Changing a minibinder against the ribonuclease VapC

The target, bacterial VapC: MILDTNALSAFVDGDVAVGDILRRESRAALPVIVLGEFRYGIAMSRHRSDYEGWLERHLPAFDILTVTEDTAVVYAALRVALKKAAQPIPANDAWIAALALEHRLPVLSRDEHFDVVRGVRRRGW

The starting binder, 79 residues long: RLTRRERRALIRSIIAEARAMLARGPDRFNPRLYFGMLLVLALVLSRGDFPEDADFNRAARRELRRLRRAGRRMARAAQ

Co-folded model of the target and the binder:
């Protein structure tokens, strides 16, 4: 299971439904892109140092997914397919979708953008 | 991917930090981060089927239950 940014935020805040879903999965994975978005989202919070400390302490519990040359091949193909279907999605969602296809993992997300990407399975909560 | 030794160390570290958060009292208690940390503890305990750690795992699950109860009490006191 790949967590997108809204799933990571919910998990960090103690959302039991997200926690229960992740315990049923064989892998909990965080794209580097998601970590970047999460760190940006907390940058102006008065609790920034607490969230940063939480993340650093608990990263070992997750598989960190990096963007590679193989990821770029998948990304380009899906972006072309979405453009031809007139269903473009934000670039960061397209990178997450490319990782989901590359690793054959579902995406835990409330964002319906993933539903237009053929071969990506989205789980909501 | 966690080794057996790394897994035990992470479990101990989470328990120690959870206890420290409770000890700082209700004025400094962030229930969201606390319960998020307990979700990580539950996640790590649900993985890593190391039979040699059966007693360790049982003790850690008991402590997770205690920490959940203590966290709920602290959250009510902080309201």
């Amino acid at each position: 299971m790949i967590l997108d940014t809204n799933a990571l935020s919910a998990f960090v805040d103690g959302d039991v439904a997200v926690g229960d879903i992740l315990r049923r999965e064989s892998r909990a994975a965080l794209p580097v892109i998601v970590l970047g978005e999460f760190r940006y989202g907390i940058a102006m919070s008065r609790h920034r140092s607490d969230y940063e400390g939480w993340l650093e302490r608990h990263l070992p519990a997750f598989d960190i997914l990096t963007v590679t040359e193989d990821t770029a091949v998948v990304y380009a193909a899906l972006r072309v397919a979405l453009k031809k279907a007139a269903q473009p999605i934000p670039a960061n969602d397209a990178w997450i979708a490319a990782l989901a296809l590359e690793h054959r993992l579902p995406v835990l997300s409330r964002d319906e953008h993933f539903d237009v990407v053929r071969g990506v399975r989205r789980r909501g909560w | 991917r966690l080794t057996r030794r790394e897994r035990r160390a992470l479990i101990r570290s989470i328990i120690a930090e959870a206890r420290a958060m409770l000890a700082r009292g209700p004025d400094r208690f962030n229930p969201r981060l606390y319960f998020g940390m307990l979700l990580v503890l539950a996640l790590v305990l649900s993985r890593g089927d190391f039979p040699e750690d059966a007693d360790f795992n049982r003790a850690a699950r008991r402590e997770l239950r205690r920490l959940r109860r203590a966290g709920r009490r602290m959250a009510r006191a902080a309201q």

The site is mostly helical, with hydrophobic and aromatic target residues (F11, L22, Y51, W54, H58, F62) among charged ones (D13, R23, R27, D50, R57). The binder meets it with helices 1 and 2 and its N-terminal loop. All structures and binding outcomes here are computed, not measured. Each mutant is built on the best design so far and compared with it.

Problem. Determine whether M37P+R47E retains, exceeds or falls short of the starting design's predicted binding.

Solution. It falls far short, with no reliable pose. In helix 2, M37 rests on target H58, while R47 lies against target R27 and hydrogen-bonds to the backbone of target L22 and E25. Proline may disrupt the helix, and glutamate cannot donate those bonds.

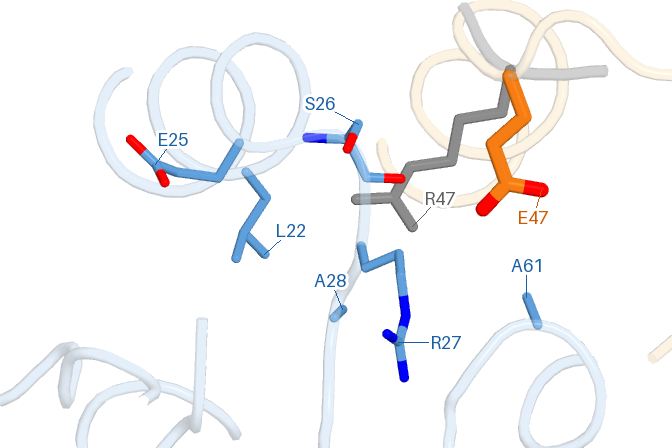
R47E near target L22, E25 and R27, with the old side chain gray, the new one orange and target residues blue. Dashes in these pictures mark polar contacts in a single prediction; the text counts only contacts that most of the models share.

Problem. Does G36A+M37L lose predicted affinity?

Solution. Yes, a great deal, and the complex becomes uncertain. G36 of helix 2 skims target F11 through G14 and W54, so even a methyl group may crowd it. Leucine's branching could also fit poorly against target H58.

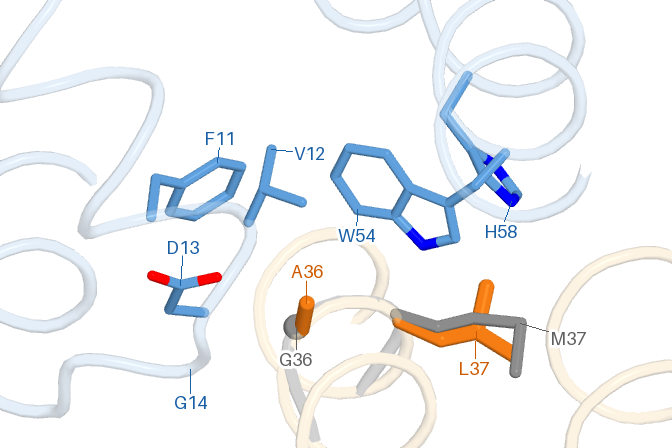
G36A+M37L with target F11, V12, W54 and H58.

Problem. Identify the impact of M21R+R47Q on predicted binding strength.

Solution. It rises sharply, and both changes carry forward. Position 21, in helix 1, has no steady target contact before or after. Q47 gives up arginine's backbone bonds and only brushes the target. Binder L10 gains target A61, and binder L43 trades target R23 for F62. Removing a positive charge beside target R27 may help, though neither change is tested alone.

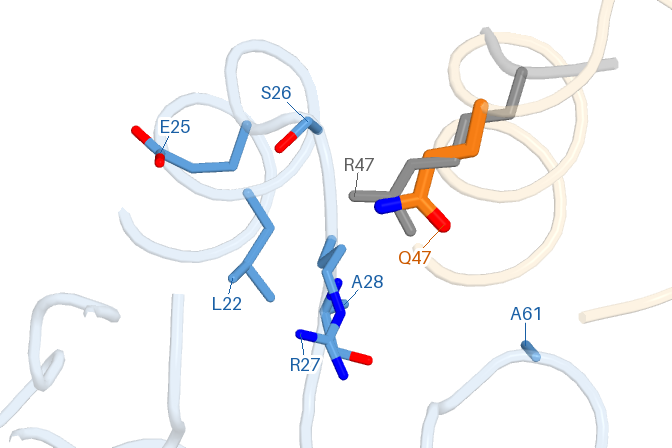
R47Q with target L22, E25, R27 and A61.

Problem. Quick check on R1Y+L43I: predicted gain, loss or wash?

Solution. A large loss, without a dependable pose. Tyrosine removes a likely repulsion between R1, in the loop, and target R27. But L43 of helix 2 nestles against target L22, A28 and F62, and isoleucine, branching nearer the backbone, may fit them poorly.

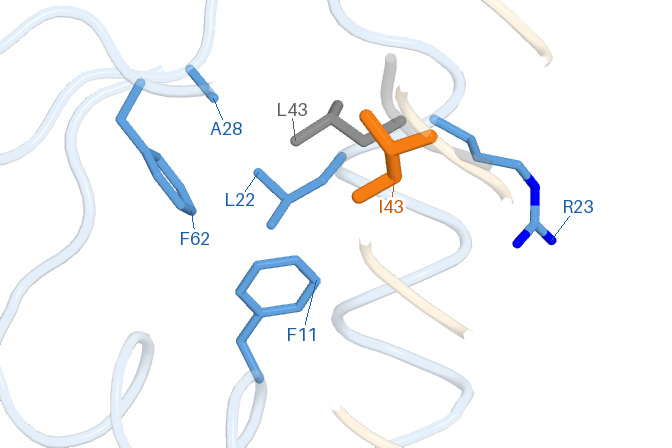
L43I with target L22, A28 and F62.

Problem. Does L33A+V40S retain, exceed or fall short of the predicted binding of the best design so far?

Solution. It falls far short and cannot be placed confidently. L33 lies against target D50, Y51 and W54, with a backbone hydrogen bond to W54, and V40 covers target F11, W54 and H58. Both changes probably strip helix 2 of hydrophobic surface that suits these rings.

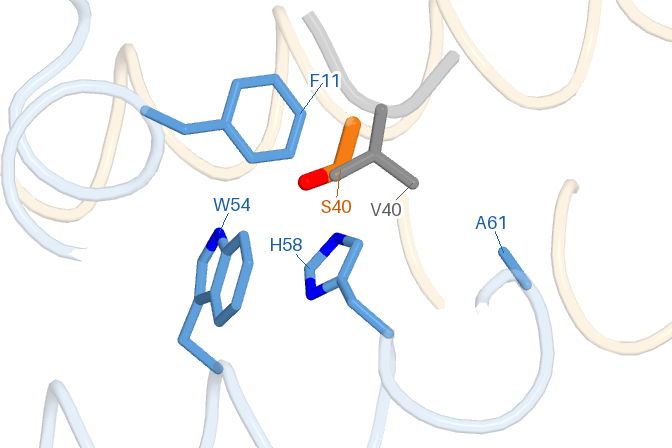
V40S with target F11, W54 and H58.

Problem. Does L2E+I14D lose predicted affinity?

Solution. Yes, heavily, and no clear pose emerges. L2 in the loop sits on target P60, and I14 in helix 1 on target H58. Carboxylates are costly to remove from water and probably substitute badly in these nonpolar contacts.

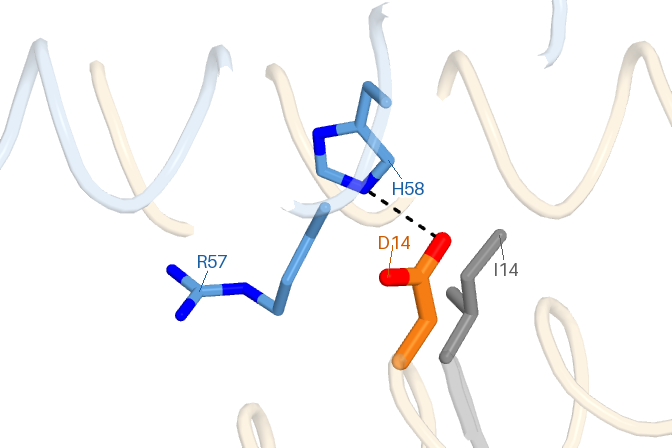
I14D with target R57 and H58.

Problem. What does L33F+L43I do to predicted binding strength?

Solution. It drops steeply, leaving the pose unresolved. Phenylalanine stays hydrophobic but may be too bulky beside target Y51 and W54. L43I also features in an earlier large loss, so it could account for this one.

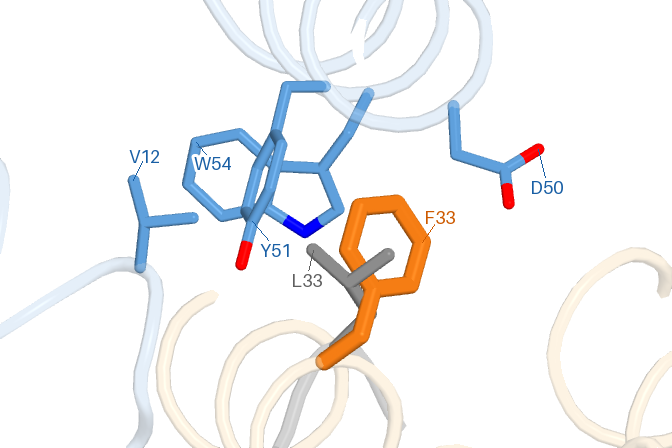
L33F with target D50, Y51 and W54.

Problem. M37I+A42Q: predicted gain, loss or wash?

Solution. A loss. In helix 2, Q42 lies against target R23, which alanine only grazes, and hydrogen-bonds to the backbone of target G19. Binder E17 gains a bond to target H58. However, I37 scarcely reaches H58, and binder L33 loses its backbone bond to target W54. Added hydrogen bonds need not improve a design.

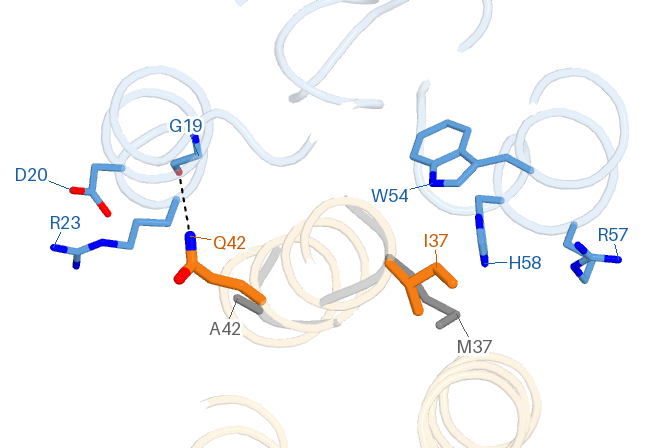
M37I+A42Q with target G19, R23, W54 and H58.

Problem. Determine whether L33E+Q47T retains, exceeds or falls short of the predicted binding of the best design so far.

Solution. It falls far short, with no trustworthy pose. Glutamate brings a negative charge to leucine's place beside target D50, suggesting repulsion as well as lost packing. Q47's contacts are light, but threonine favors helices less and could contribute.

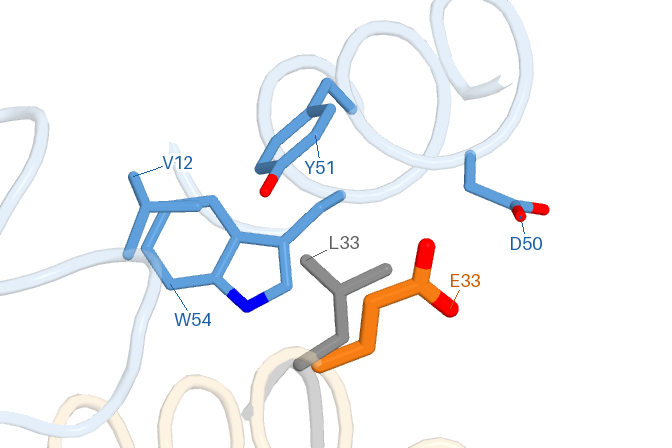
L33E laid onto the earlier design's pose, with target D50, Y51 and W54.

Problem. Does R1N+L33N lose predicted affinity?

Solution. Yes, markedly, and its placement is uncertain. N1 removes the positive charge near target R27. N33 is close to leucine in size, but its polar amide is probably a poor partner for the rings of target Y51 and W54.

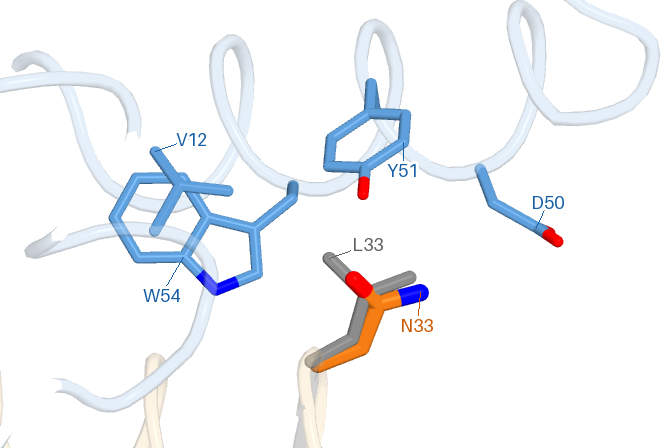
L33N laid onto the earlier design's pose, with target D50, Y51 and W54.

Problem. Identify the impact of I14P+S46D on predicted binding strength.

Solution. It falls sharply, with no settled pose. S46 of helix 2 touches target R23, so aspartate could in principle form a salt bridge. Any benefit may be masked by proline, which replaces the isoleucine on target H58 and can kink helix 1.

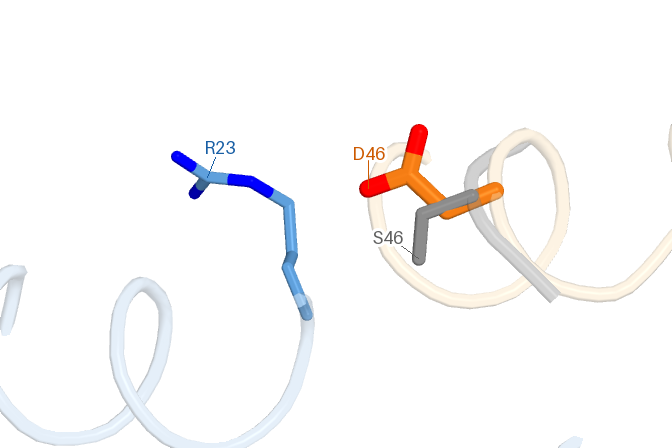
S46D laid onto the earlier design's pose, with target R23.

Problem. L33G+G36S: predicted gain, loss or wash?

Solution. A large loss. S36 turns glycine's faint contacts into hydrogen bonds to target W54 and the backbone of target V12. Yet G33 keeps none of leucine's steady contacts, and binder L39 leaves target D15 and G19. The new bonds apparently cannot repay the lost packing.

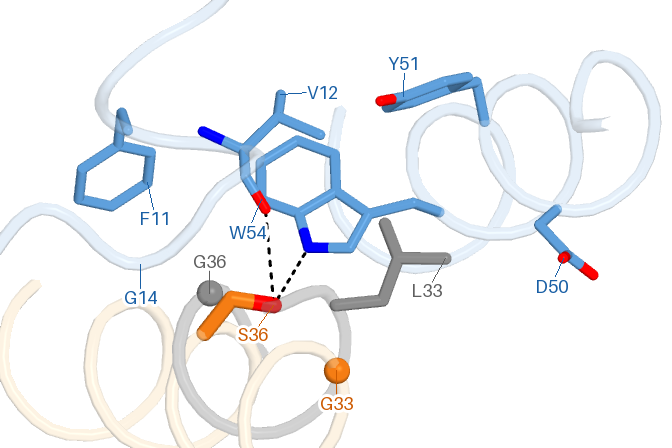
L33G+G36S with target V12, D50, Y51 and W54.

Problem. Does A16E+M37A retain, exceed or fall short of the predicted binding of the best design so far?

Solution. It exceeds it, and both changes carry forward. Position 16, in helix 1, makes no steady target contact either way. A37 only grazes target W54 and H58, giving up methionine's packing, while binder L10 gains target P60. A small, helix-friendly residue may let the binder settle, but the contacts do not establish which change helps.

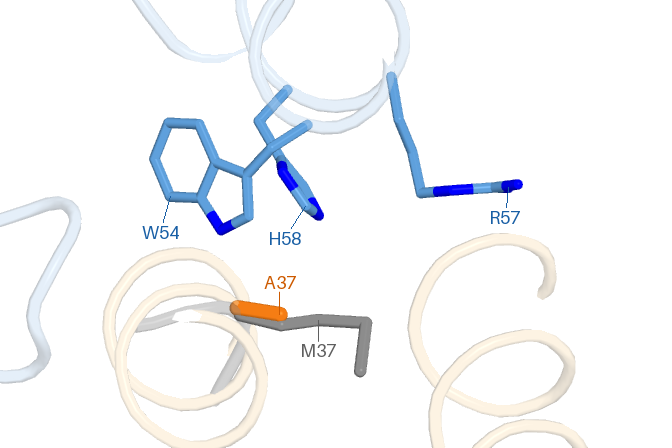
M37A with target W54, R57 and H58.

Problem. Does L33V+V40Y lose predicted affinity?

Solution. Yes, a great deal, and the pose is undefined. Valine may be too short for leucine's contacts with target Y51 and W54, while tyrosine may overfill the space at target F11, W54 and H58.

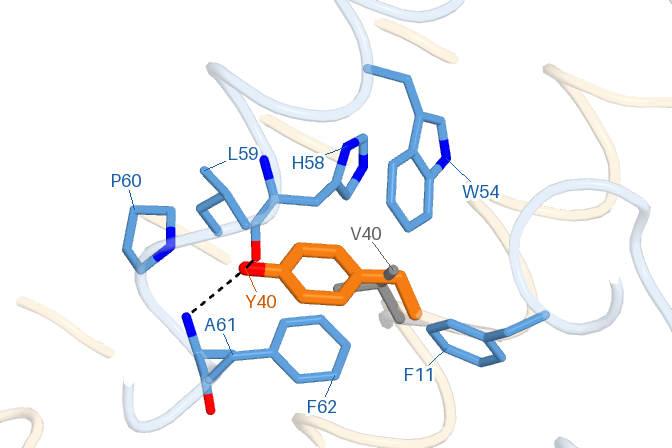
V40Y with target F11, W54, H58 and F62.

Problem. What does I14R+G36N do to predicted binding strength?

Solution. It decreases greatly, with no credible pose. Arginine replaces the nonpolar contact on target H58 and brings positive charge near target R57. Asparagine adds bulk where glycine passes close to target V12 and W54. Either could be responsible.

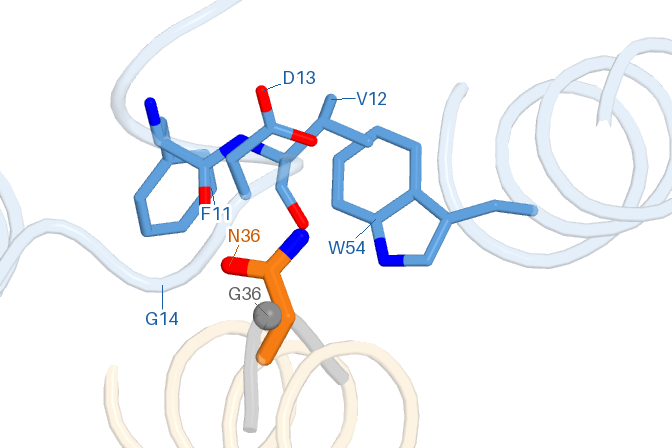
G36N with target F11, V12, G14 and W54.

Problem. R21E+R32M: predicted gain, loss or wash?

Solution. A loss. R21 now lightly touches target D50, whereas E21 has no steady contact. M32, in helix 2, keeps arginine's packing on target D13 without its charge. Binder E17, A42 and V44 gain contacts, but weaker attraction to those target aspartates plausibly outweighs them.

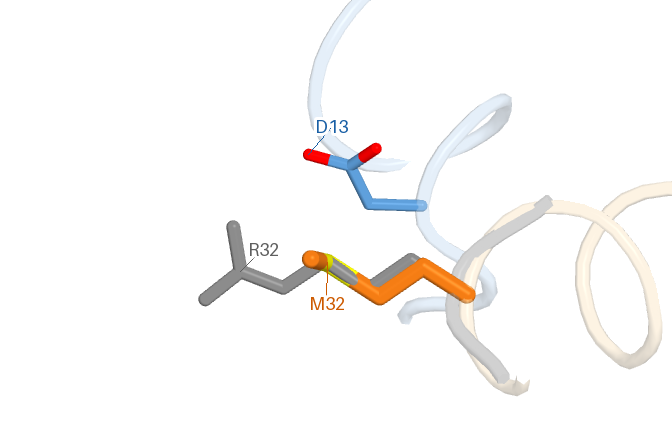
R32M with target D13.

Problem. Determine whether L10G+G36L retains, exceeds or falls short of the predicted binding of the best design so far.

Solution. It falls far short and finds no reliable pose. Glycine removes the side chain lying on target P60 and A61 and may loosen helix 1. Leucine at 36 probably collides with the target around V12 and W54.

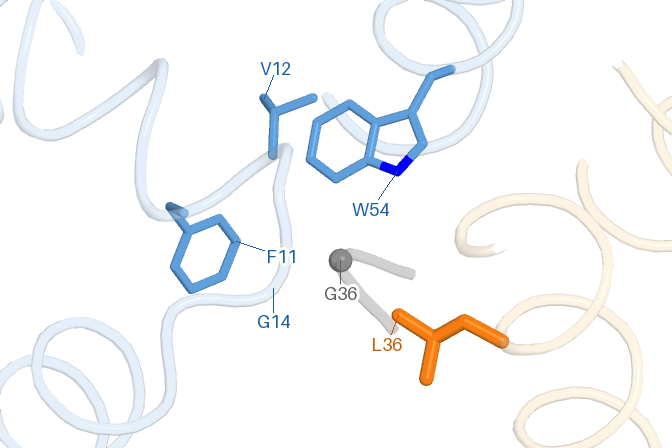
G36L laid onto the earlier design's pose, with target F11, V12, G14 and W54.

Problem. Does A37R+Q47R lose predicted affinity?

Solution. Yes, severely, and the complex is uncertain. Both positions only brush the target beforehand. R37 puts a long, charged chain by target W54 and H58, and R47 restores positive charge near target R27. The starting design has a confident-looking set of contacts with R47, so R37 is the likelier cause of the lost pose.

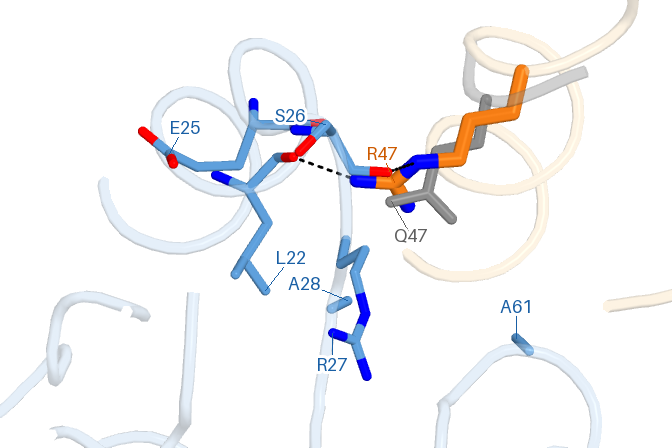
Q47R with target L22, E25 and R27.

Problem. Identify the impact of L10F+I15R on predicted binding strength.

Solution. It drops greatly, and the binder shifts to another pose. F10 keeps no steady contact where leucine lies on target P60 and A61, perhaps because the ring does not fit. Position 15 has none before or after, though arginine could disturb helix 1's own packing.

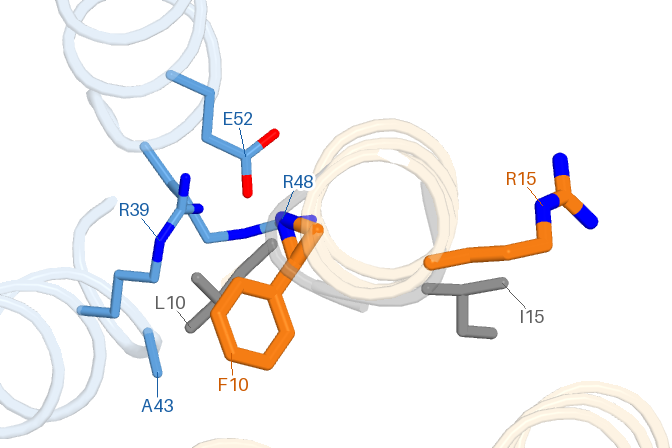
L10F+I15R, with the old binder laid onto the new pose, and target R39, A43, R48 and E52.

The best design overall carries A16E+M21R+M37A+R47Q. It is predicted to bind far better than the start, with a confident interface.

Its sequence: RLTRRERRALIRSIIEEARARLARGPDRFNPRLYFGALLVLALVLSQGDFPEDADFNRAARRELRRLRRAGRRMARAAQ

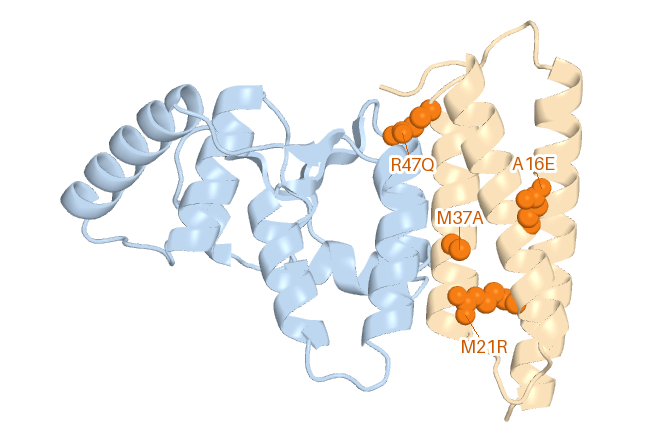
The final complex, with the target pale blue, the binder pale orange and side chains that differ from the start as orange spheres.

What does this target want? Since the changes come in pairs, each preference is an inference. The predictions favor closely fitted aliphatic side chains on the binder: L33 on target Y51 and W54, V40 on target F11, W54 and H58, and L43 on target L22, A28 and F62. L39 extends this surface along target F11, while I14 covers target H58 and L2 and L10 cover target P60.

Around that core, the predictions favor glycine at binder position 36, alanine at 37 and neutral glutamine at 47. They also favor keeping binder R21 and R32 near target D50 and D13. Binder E17 and S13 supply a salt bridge and a hydrogen bond to target R57, though neither is varied. The things to avoid are proline in the helices, polar or reshaped side chains at the hydrophobic contacts, added bulk at 36, and hydrogen bonds gained at the cost of packing.